Client: What surface does this antibody Fv cover on its target, a DUF695 domain-containing protein from Mesorhizobium?

Target: MEQAVIVYLLLSGDRFGTPQERQSIQVLEDQLHQAVSDAGVGEFDGDEFGGGRCTLYLYGPDAEKLFIAIEPVLKSSSAAVGGYVIKRFGAATDPNAKEVRVSWQTGLTSH

Starting Fv: VH: QVQLVQSGAEVKKPGSSVKVSCKASGGNFSDRFISWVRQAPGQGLEYLGWIYPSFDVAKYNEKFKGRVTITADKSTSTAYMELSSLRSEDTAVYYCARQSDDEDPWGGLDYWGQGTMVTVSS VL: DVVMTQSPLSLPVTLGQPASISCRSSQSLVDPVGINHLYWFQQRPGQSPRRLIYKASNRDSGVPDRFSGSGSGTDFTLKISRVEAEDVGVYYCMQNDQFPPTFGQGTKLEIK

Here is the predicted structure of the unmutated complex.
């Protein structure tokens, strides 16, 4: 059963971000890819820019293990400031899949 | 308990700059957002921007882009907001605000400073 | 920017009676997990704003239980079950779903 970690990043400029932001986000993406690959917990699947946010998609069999692998990368990245994470415990097509919001800078979770 | 103490009132001429300080105590300064909000006399509230001191990252309301600069000094637990090219319509009380430890990083605004009146007149 | 519209802008209330303040946003304030990023503030005369309600319906610590928030999506309400003299002031809603956070115009509550 596919689970996900969806990372929502805040952009500071226009709705697609500045060139500097895009480069910083690329570095973050490379680090996320490396982290999930090294831990063997899933894969980084891509990004979307728009609406003043960048959305990053990670998939694997266990969203909690995905999040544990990437949390240190997010906490050390200035590109992730002001963002949040959704852990999805089920398929994107399952309307009953549990989703948990995490504000990684404070360690708080939304239920 | 978190306390935010702001610098004193200022009177400025149009075209000049003002820098307001916000000293935090009783909490984790570096890993919490400090926001700036203003209120013109008899008017509502207007959000200026925030800073996250740990990474020295700030985000600004586009309405003030190019005129507002928000900074922080972690060693003194003090945030600063500087507004340049002042106009008479910038006359307002300027507030700093901090999220609680248990809220969204950027949106809580549950600890407020006492406010700093900035008057811009010729 | 998300536009926040409050109603009424002036609210004279008889002491001990209920009061209700409406806040409408120009777009939905709900996030992917169903949380509404709508906040209520009280500003007493001559004071800094004070947060009363966070995430639409959660009362802050120390806020009397006569204050309650409700609503979802674009329509939100702050209710005071029995208005007291200390409740005089201006009430603001604020959205924090989209940057920048934006506030309603304020509702001035007065005892008539």
């Amino acid at each position: 059963m596919e689970q996900a970690v969806i990372v929502y990043l805040l952009l500071s400029g226009d709705r697609f971000g500045t060139p500097q932001e895009r480069q910083s986000i690329q570095v973050l993406e490379d680090q996320l890819h490396q982290a999930v690959s090294d831990a063997g917990v899933g894969e980084f699947d891509g990004d979307e820019f728009g609406g003043g946010r960048c959305t990053l998609y990670l998939y694997g069999p266990d969203a909690e293990k995905l999040f544990i692998a990437i949390e240190p990368v997010l906490k050390s990245s200035s590109a992730a400031v002001g963002g949040y994470v959704i852990k999805r415990f089920g398929a994107a097509t399952d309307p009953n899949a549990k989703e948990v919001r995490v504000s990684w800078q404070t360690g708080l979770t939304s239920h | 308990q978190v306390q935010l103490v702001q610098s004193g009132a200022e009177v400025k001429k149009p075209g000049s700059s003002v820098k307001v300080s916000c000293k935090a105590s009783g909490g984790n300064f570096s890993d919490r957002f400090i926001s700036w909000v203003r209120q013109a006399p008899g008017q509502g509230l207007e959000y200026l921007g925030w800073i996250y001191p740990s990474f020295d990252v700030a985000k600004y309301n586009e309405k003030f882009k190019g005129r507002v600069t928000i900074t922080a000094d972690k060693s003194t637990s003090t945030a600063y907001m500087e507004l340049s090219s002042l106009r008479s319509e910038d006359t307002a009380v300027y507030y700093c605000a901090r999220q609680s430890d248990d809220e969204d990083p950027w949106g809580g605004l549950d600890y407020w400073g006492q406010g700093t009146m900035v008057t811009v007149s010729s | 920017d998300v536009v926040m519209t409050q109603s009424p802008l002036s609210l004279p209330v008889t002491l001990g009676q209920p009061a209700s303040i409406s806040c409408r946003s120009s777009q939905s304030l709900v996030d992917p997990v169903g949380i509404n990023h709508l906040y209520w503030f009280q500003q007493r005369p001559g004071q800094s704003p004070r947060r009363l309600i966070y995430k639409a319906s959660n009362r802050d610590s120390g806020v009397p239980d006569r204050f309650s928030g409700s609503g979802s999506g674009t329509d939100f309400t702050l209710k005071i079950s029995r208005v007291e003299a200390e409740d005089v002031g201006v009430y603001y809603c604020m959205q924090n779903d989209q940057f920048p956070p934006t506030f309603g115009q304020g509702t001035k509550l007065e005892i008539k």

Consultant: It covers strands, loops and a helix end, with a hydrophobic patch and an exposed arginine. All structures and binding outcomes here are computed estimates, not measurements. HC and LC mark the binder's heavy and light chains, numbered sequentially rather than by an antibody scheme; unprefixed residues are the target's. Each step edits the parent, the best design so far.

Client: HC Tyr52 rests against Val81 and Gln105, and HC Asp104 forms a salt bridge with Arg101. Would tyrosine 52 to leucine plus aspartate 104 to asparagine be a step backward?

Consultant: Yes, predicted binding worsens sharply, and no reliable pose emerges. Losing the ring, the charge or both could be responsible.

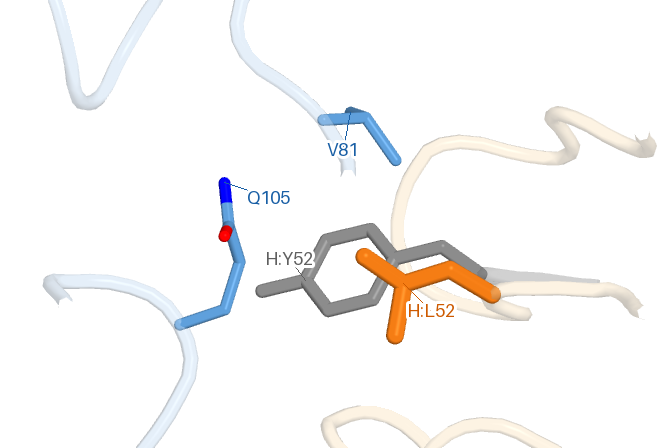
HC tyrosine 52 to leucine, old side chain gray and new orange, with target Val81 and Gln105 in blue. Here and below, any dashes link polar atoms that lie close in one sampled model; the discussion ignores those that don't recur across predictions.

Client: LC Asp31 pairs with Arg101, while LC Val33 contacts Ile86, Glu99 and Arg101. Is aspartate 31 to tyrosine with valine 33 to histidine expected to enhance or reduce affinity?

Consultant: Expected to reduce it greatly. The binder's placement becomes uncertain, plausibly because a charge pair disappears and bulkier rings crowd the site.

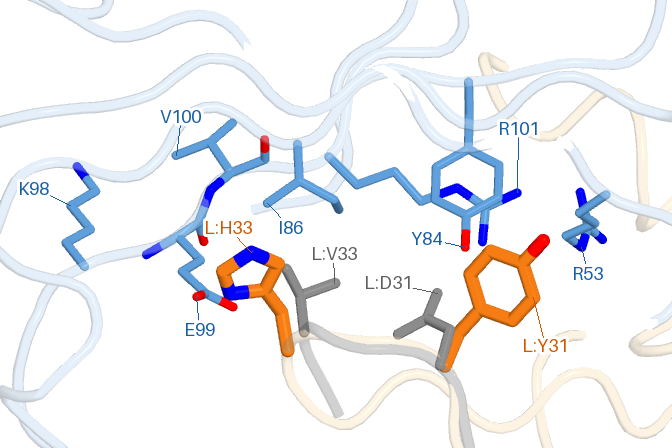
LC aspartate 31 to tyrosine and valine 33 to histidine, overlaid on the parent's pose near Ile86, Glu99 and Arg101.

Client: HC Val57 leans on Val81, and HC Asp102 grazes Leu108. Frankly, is valine 57 to arginine with aspartate 102 to leucine bad news?

Consultant: Yes, modelled binding suffers badly, with no dependable pose. A long, charged arginine may suit the hydrophobic patch poorly, though either swap could be at fault.

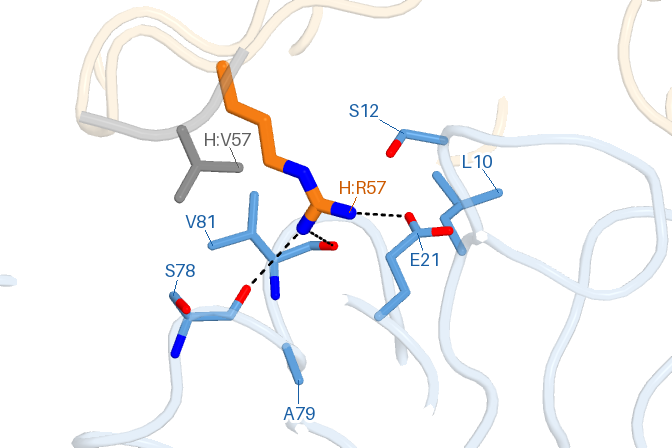
HC valine 57 to arginine near Leu10, Ser78 and Val81.

Client: HC Phe55 covers Ser76, Ser77, Ser78 and Val81. Is phenylalanine 55 to serine, with HC aspartate 102 to tryptophan beside Leu108, worse than the parent?

Consultant: Yes, it is predicted to be far worse and cannot be placed reliably. Serine probably cannot replace the ring's broad contact, and tryptophan's bulk may also interfere.

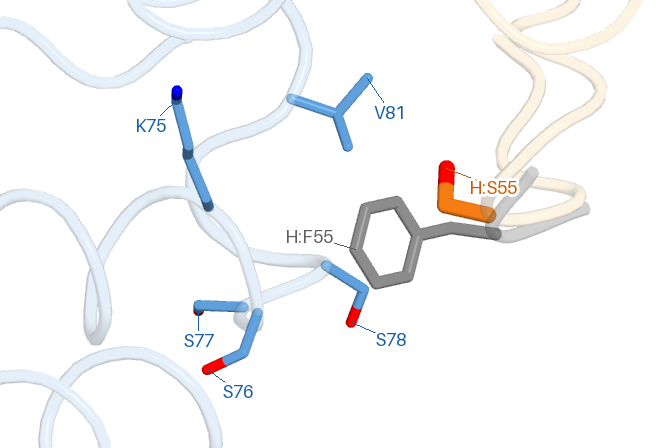
HC phenylalanine 55 to serine, overlaid on the parent's pose near Ser76, Ser77, Ser78 and Val81.

Client: With only HC tyrosine 52 to glutamate, replacing the ring against Val81 and Gln105, would the binder lose grip?

Consultant: Yes, its predicted grip loosens drastically, leaving no trustworthy pose. This swap stands alone, and suggests that a carboxylate is a poor substitute for aromatic packing beside Val81.

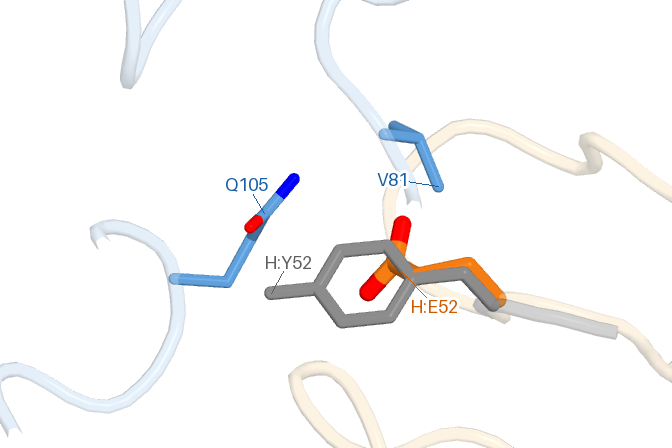
HC tyrosine 52 to glutamate, overlaid on the parent's pose near Val81 and Gln105.

Client: LC Phe99 just brushes Leu10. Would phenylalanine 99 to methionine be a step backward?

Consultant: No, a predicted step forward, and this becomes the parent. Methionine also just brushes Leu10, but HC Lys59 trades a hydrogen bond to the Leu11 backbone for a salt bridge with Glu21. The flexible side chain may let the interface settle differently.

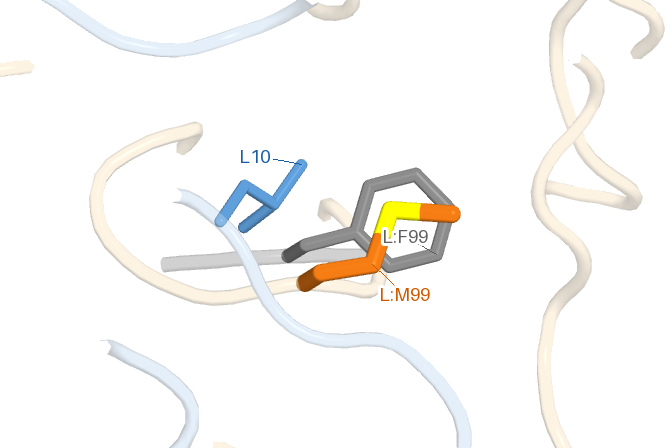
LC phenylalanine 99 to methionine beside Leu10.

Client: Neither HC Asn28 nor HC Gly108 contacts the target consistently. Should asparagine 28 to threonine with glycine 108 to serine enhance or reduce affinity?

Consultant: The pair is expected to enhance it, and both carry forward. Neither new residue makes steady contact, but HC Trp106 gains a hydrogen bond to the Gly82 backbone. Serine might restrain that binder loop, although neither swap can take sole credit.

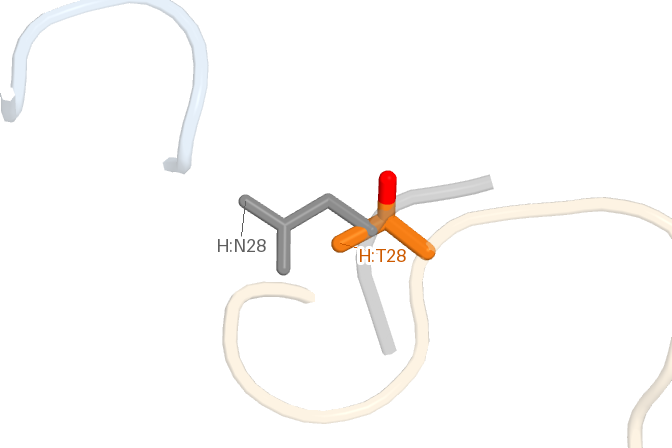
HC asparagine 28 to threonine, with no target residue close enough to draw.

Client: HC Asp101 skims Leu108, and HC Glu103 skims Ser103, Leu108 and Thr109. Is aspartate 101 to glutamate with glutamate 103 to serine bad news?

Consultant: Yes, computed binding suffers. HC Glu101 grazes Thr106 and Leu108, HC Ser103 grazes only the target's Ser103, and HC Lys59 gains packing against Ser12. These small shifts don't explain the decline.

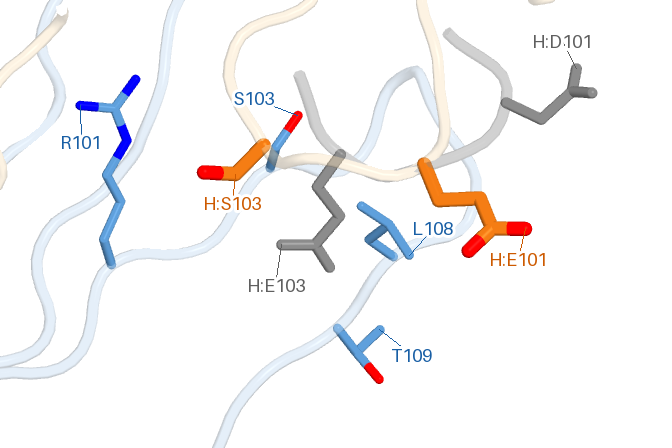
HC aspartate 101 to glutamate and glutamate 103 to serine near target Ser103, Leu108 and Thr109.

Client: HC Arg32 lightly touches Gly107, as LC Met99 does Leu10. Does HC arginine 32 to histidine with LC methionine 99 to isoleucine bind worse than the parent?

Consultant: Yes, far worse by prediction. Histidine has no lasting contact. Isoleucine presses against Leu10 and HC Lys59 against Ser12, but HC Trp50 loses Leu10 and HC Trp106 loses its Gly82 hydrogen bond. The branched isoleucine may displace more valuable contacts.

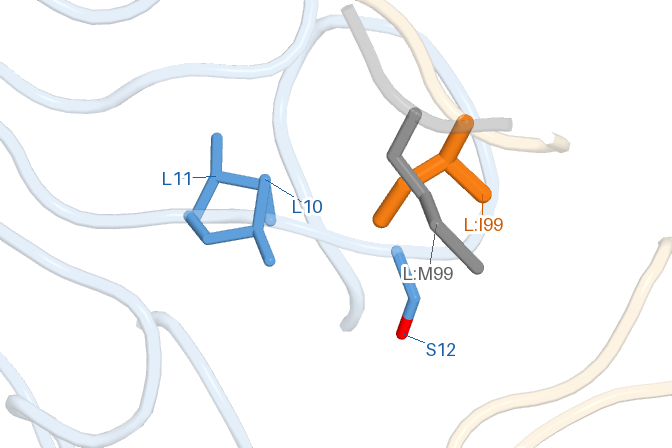
LC methionine 99 to isoleucine near Leu10, Leu11 and Ser12.

Client: HC Asp31 grazes Thr106, and LC Pro32 sits against Tyr8 and Ile86. Would HC aspartate 31 to glycine with LC proline 32 to leucine cost grip?

Consultant: Yes, the modelled grip loosens. Glycine brushes Gln105 and HC Lys59 picks up Ser12, but leucine keeps only Tyr8. Both swaps could make their loops floppier.

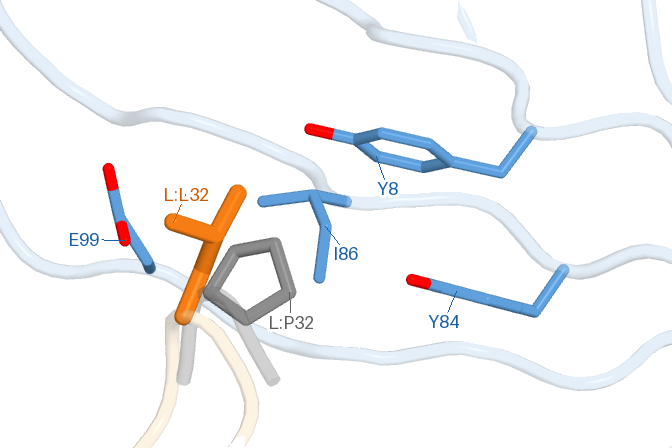
LC proline 32 to leucine near Tyr8 and Ile86.

Client: HC Tyr52, still against Val81 and Gln105, now also hydrogen-bonds to the latter's backbone. HC Glu103 skims Ser103, Leu108 and Thr109. Would tyrosine 52 to glutamate with glutamate 103 to histidine be a step backward?

Consultant: Yes, predicted binding worsens severely, without a credible pose. That echoes the lone glutamate swap, so histidine need not be to blame.

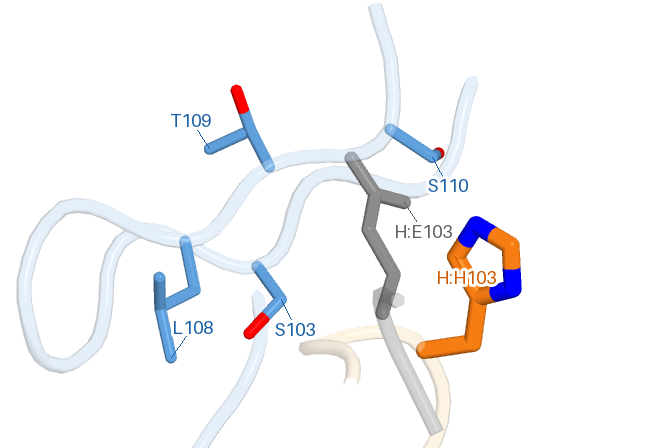
HC glutamate 103 to histidine near target Ser103, Leu108 and Thr109.

Client: HC Thr28 has no steady contact, and LC Met99 brushes Leu10. Should reverting threonine 28 to asparagine and methionine 99 to phenylalanine enhance or reduce affinity?

Consultant: A reduction is expected. Their own contacts are unchanged, while HC Val57 loses Val81 and HC Lys59 gains Ser12. This fits methionine's earlier advantage without isolating threonine's role.

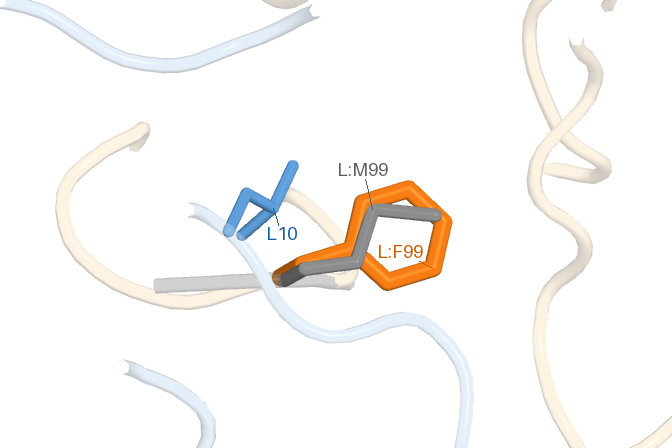
LC methionine 99 to phenylalanine beside Leu10.

Client: HC Gln99 grazes Thr106, and HC Pro105 has no steady contact in this parent. Is glutamine 99 to asparagine with proline 105 to serine bad news?

Consultant: No, good news: predicted binding rises, and both swaps stay. Neither new residue holds a target contact, so the cause is unclear; perhaps the loop adopts a more comfortable shape.

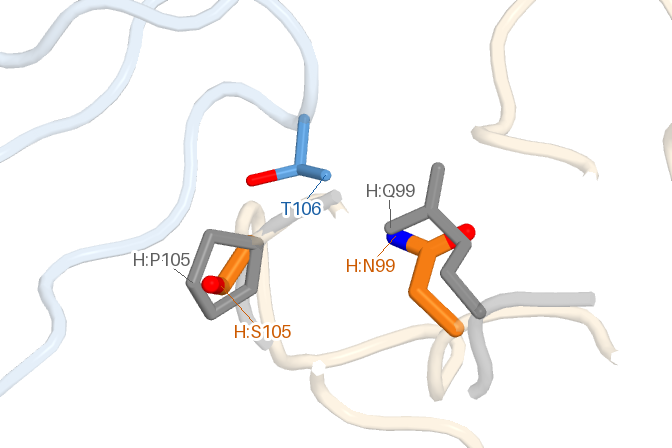
HC glutamine 99 to asparagine and proline 105 to serine, with Thr106.

Client: HC Phe33 lies against Val81 and Gly82, and HC Asp102 brushes Leu108. Would phenylalanine 33 to threonine with aspartate 102 to valine loosen the grip?

Consultant: Yes, the computed grip loosens greatly. Threonine scarcely reaches Val81, and valine makes no steady contact. LC Gln98 gains a hydrogen bond to the Gly51 backbone, but HC Val57 loses Val81, HC Lys59 loses Leu10, and HC Trp106 loses its Gly82 bond. The ring may brace this whole cluster, though the swaps aren't separated.

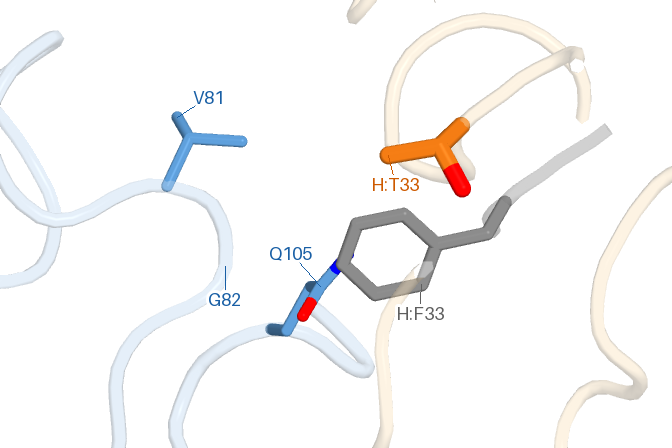
HC phenylalanine 33 to threonine near Val81, Gly82 and Gln105.

Client: Which design comes out best?

Consultant: The one combining LC phenylalanine 99 to methionine with HC asparagine 28 to threonine, glutamine 99 to asparagine, proline 105 to serine and glycine 108 to serine. It is predicted to bind far better than the start, with a confidently modelled interface.

Its sequence: VH: QVQLVQSGAEVKKPGSSVKVSCKASGGTFSDRFISWVRQAPGQGLEYLGWIYPSFDVAKYNEKFKGRVTITADKSTSTAYMELSSLRSEDTAVYYCARNSDDEDSWGSLDYWGQGTMVTVSS VL: DVVMTQSPLSLPVTLGQPASISCRSSQSLVDPVGINHLYWFQQRPGQSPRRLIYKASNRDSGVPDRFSGSGSGTDFTLKISRVEAEDVGVYYCMQNDQMPPTFGQGTKLEIK

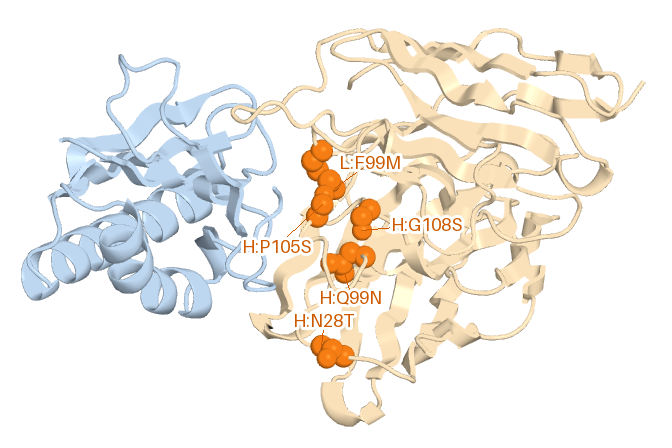
The final complex, target pale blue and binder pale orange, with side chains changed from the start as orange spheres.

Client: So what does this target want from a binder?

Consultant: The predictions favor aromatic and hydrophobic cover over Leu10, Val81, Gly82 and the nearby serines, supplied by HC Phe33, Trp50, Tyr52, Phe55, Val57 and Trp106. Compact LC Pro32 and Val33 suit Tyr8 and Ile86.

They also favor matched polar partners: acidic LC Asp31 and hydrogen-bonding LC His37 for Arg101, basic HC Lys59 for Glu21, and HC Trp106 for the Gly82 backbone. HC Asp104 ends up hydrogen-bonded to Ser103 instead of paired with Arg101.

They discourage shrinking the contacting aromatics, adding charge beside Val81, or crowding Arg101, although among these only the HC Tyr52 loss is isolated by a single swap. The predicted gains come from modest swaps at positions with little or no target contact, such as flexible methionine at LC 99, that leave the main contact residues in place.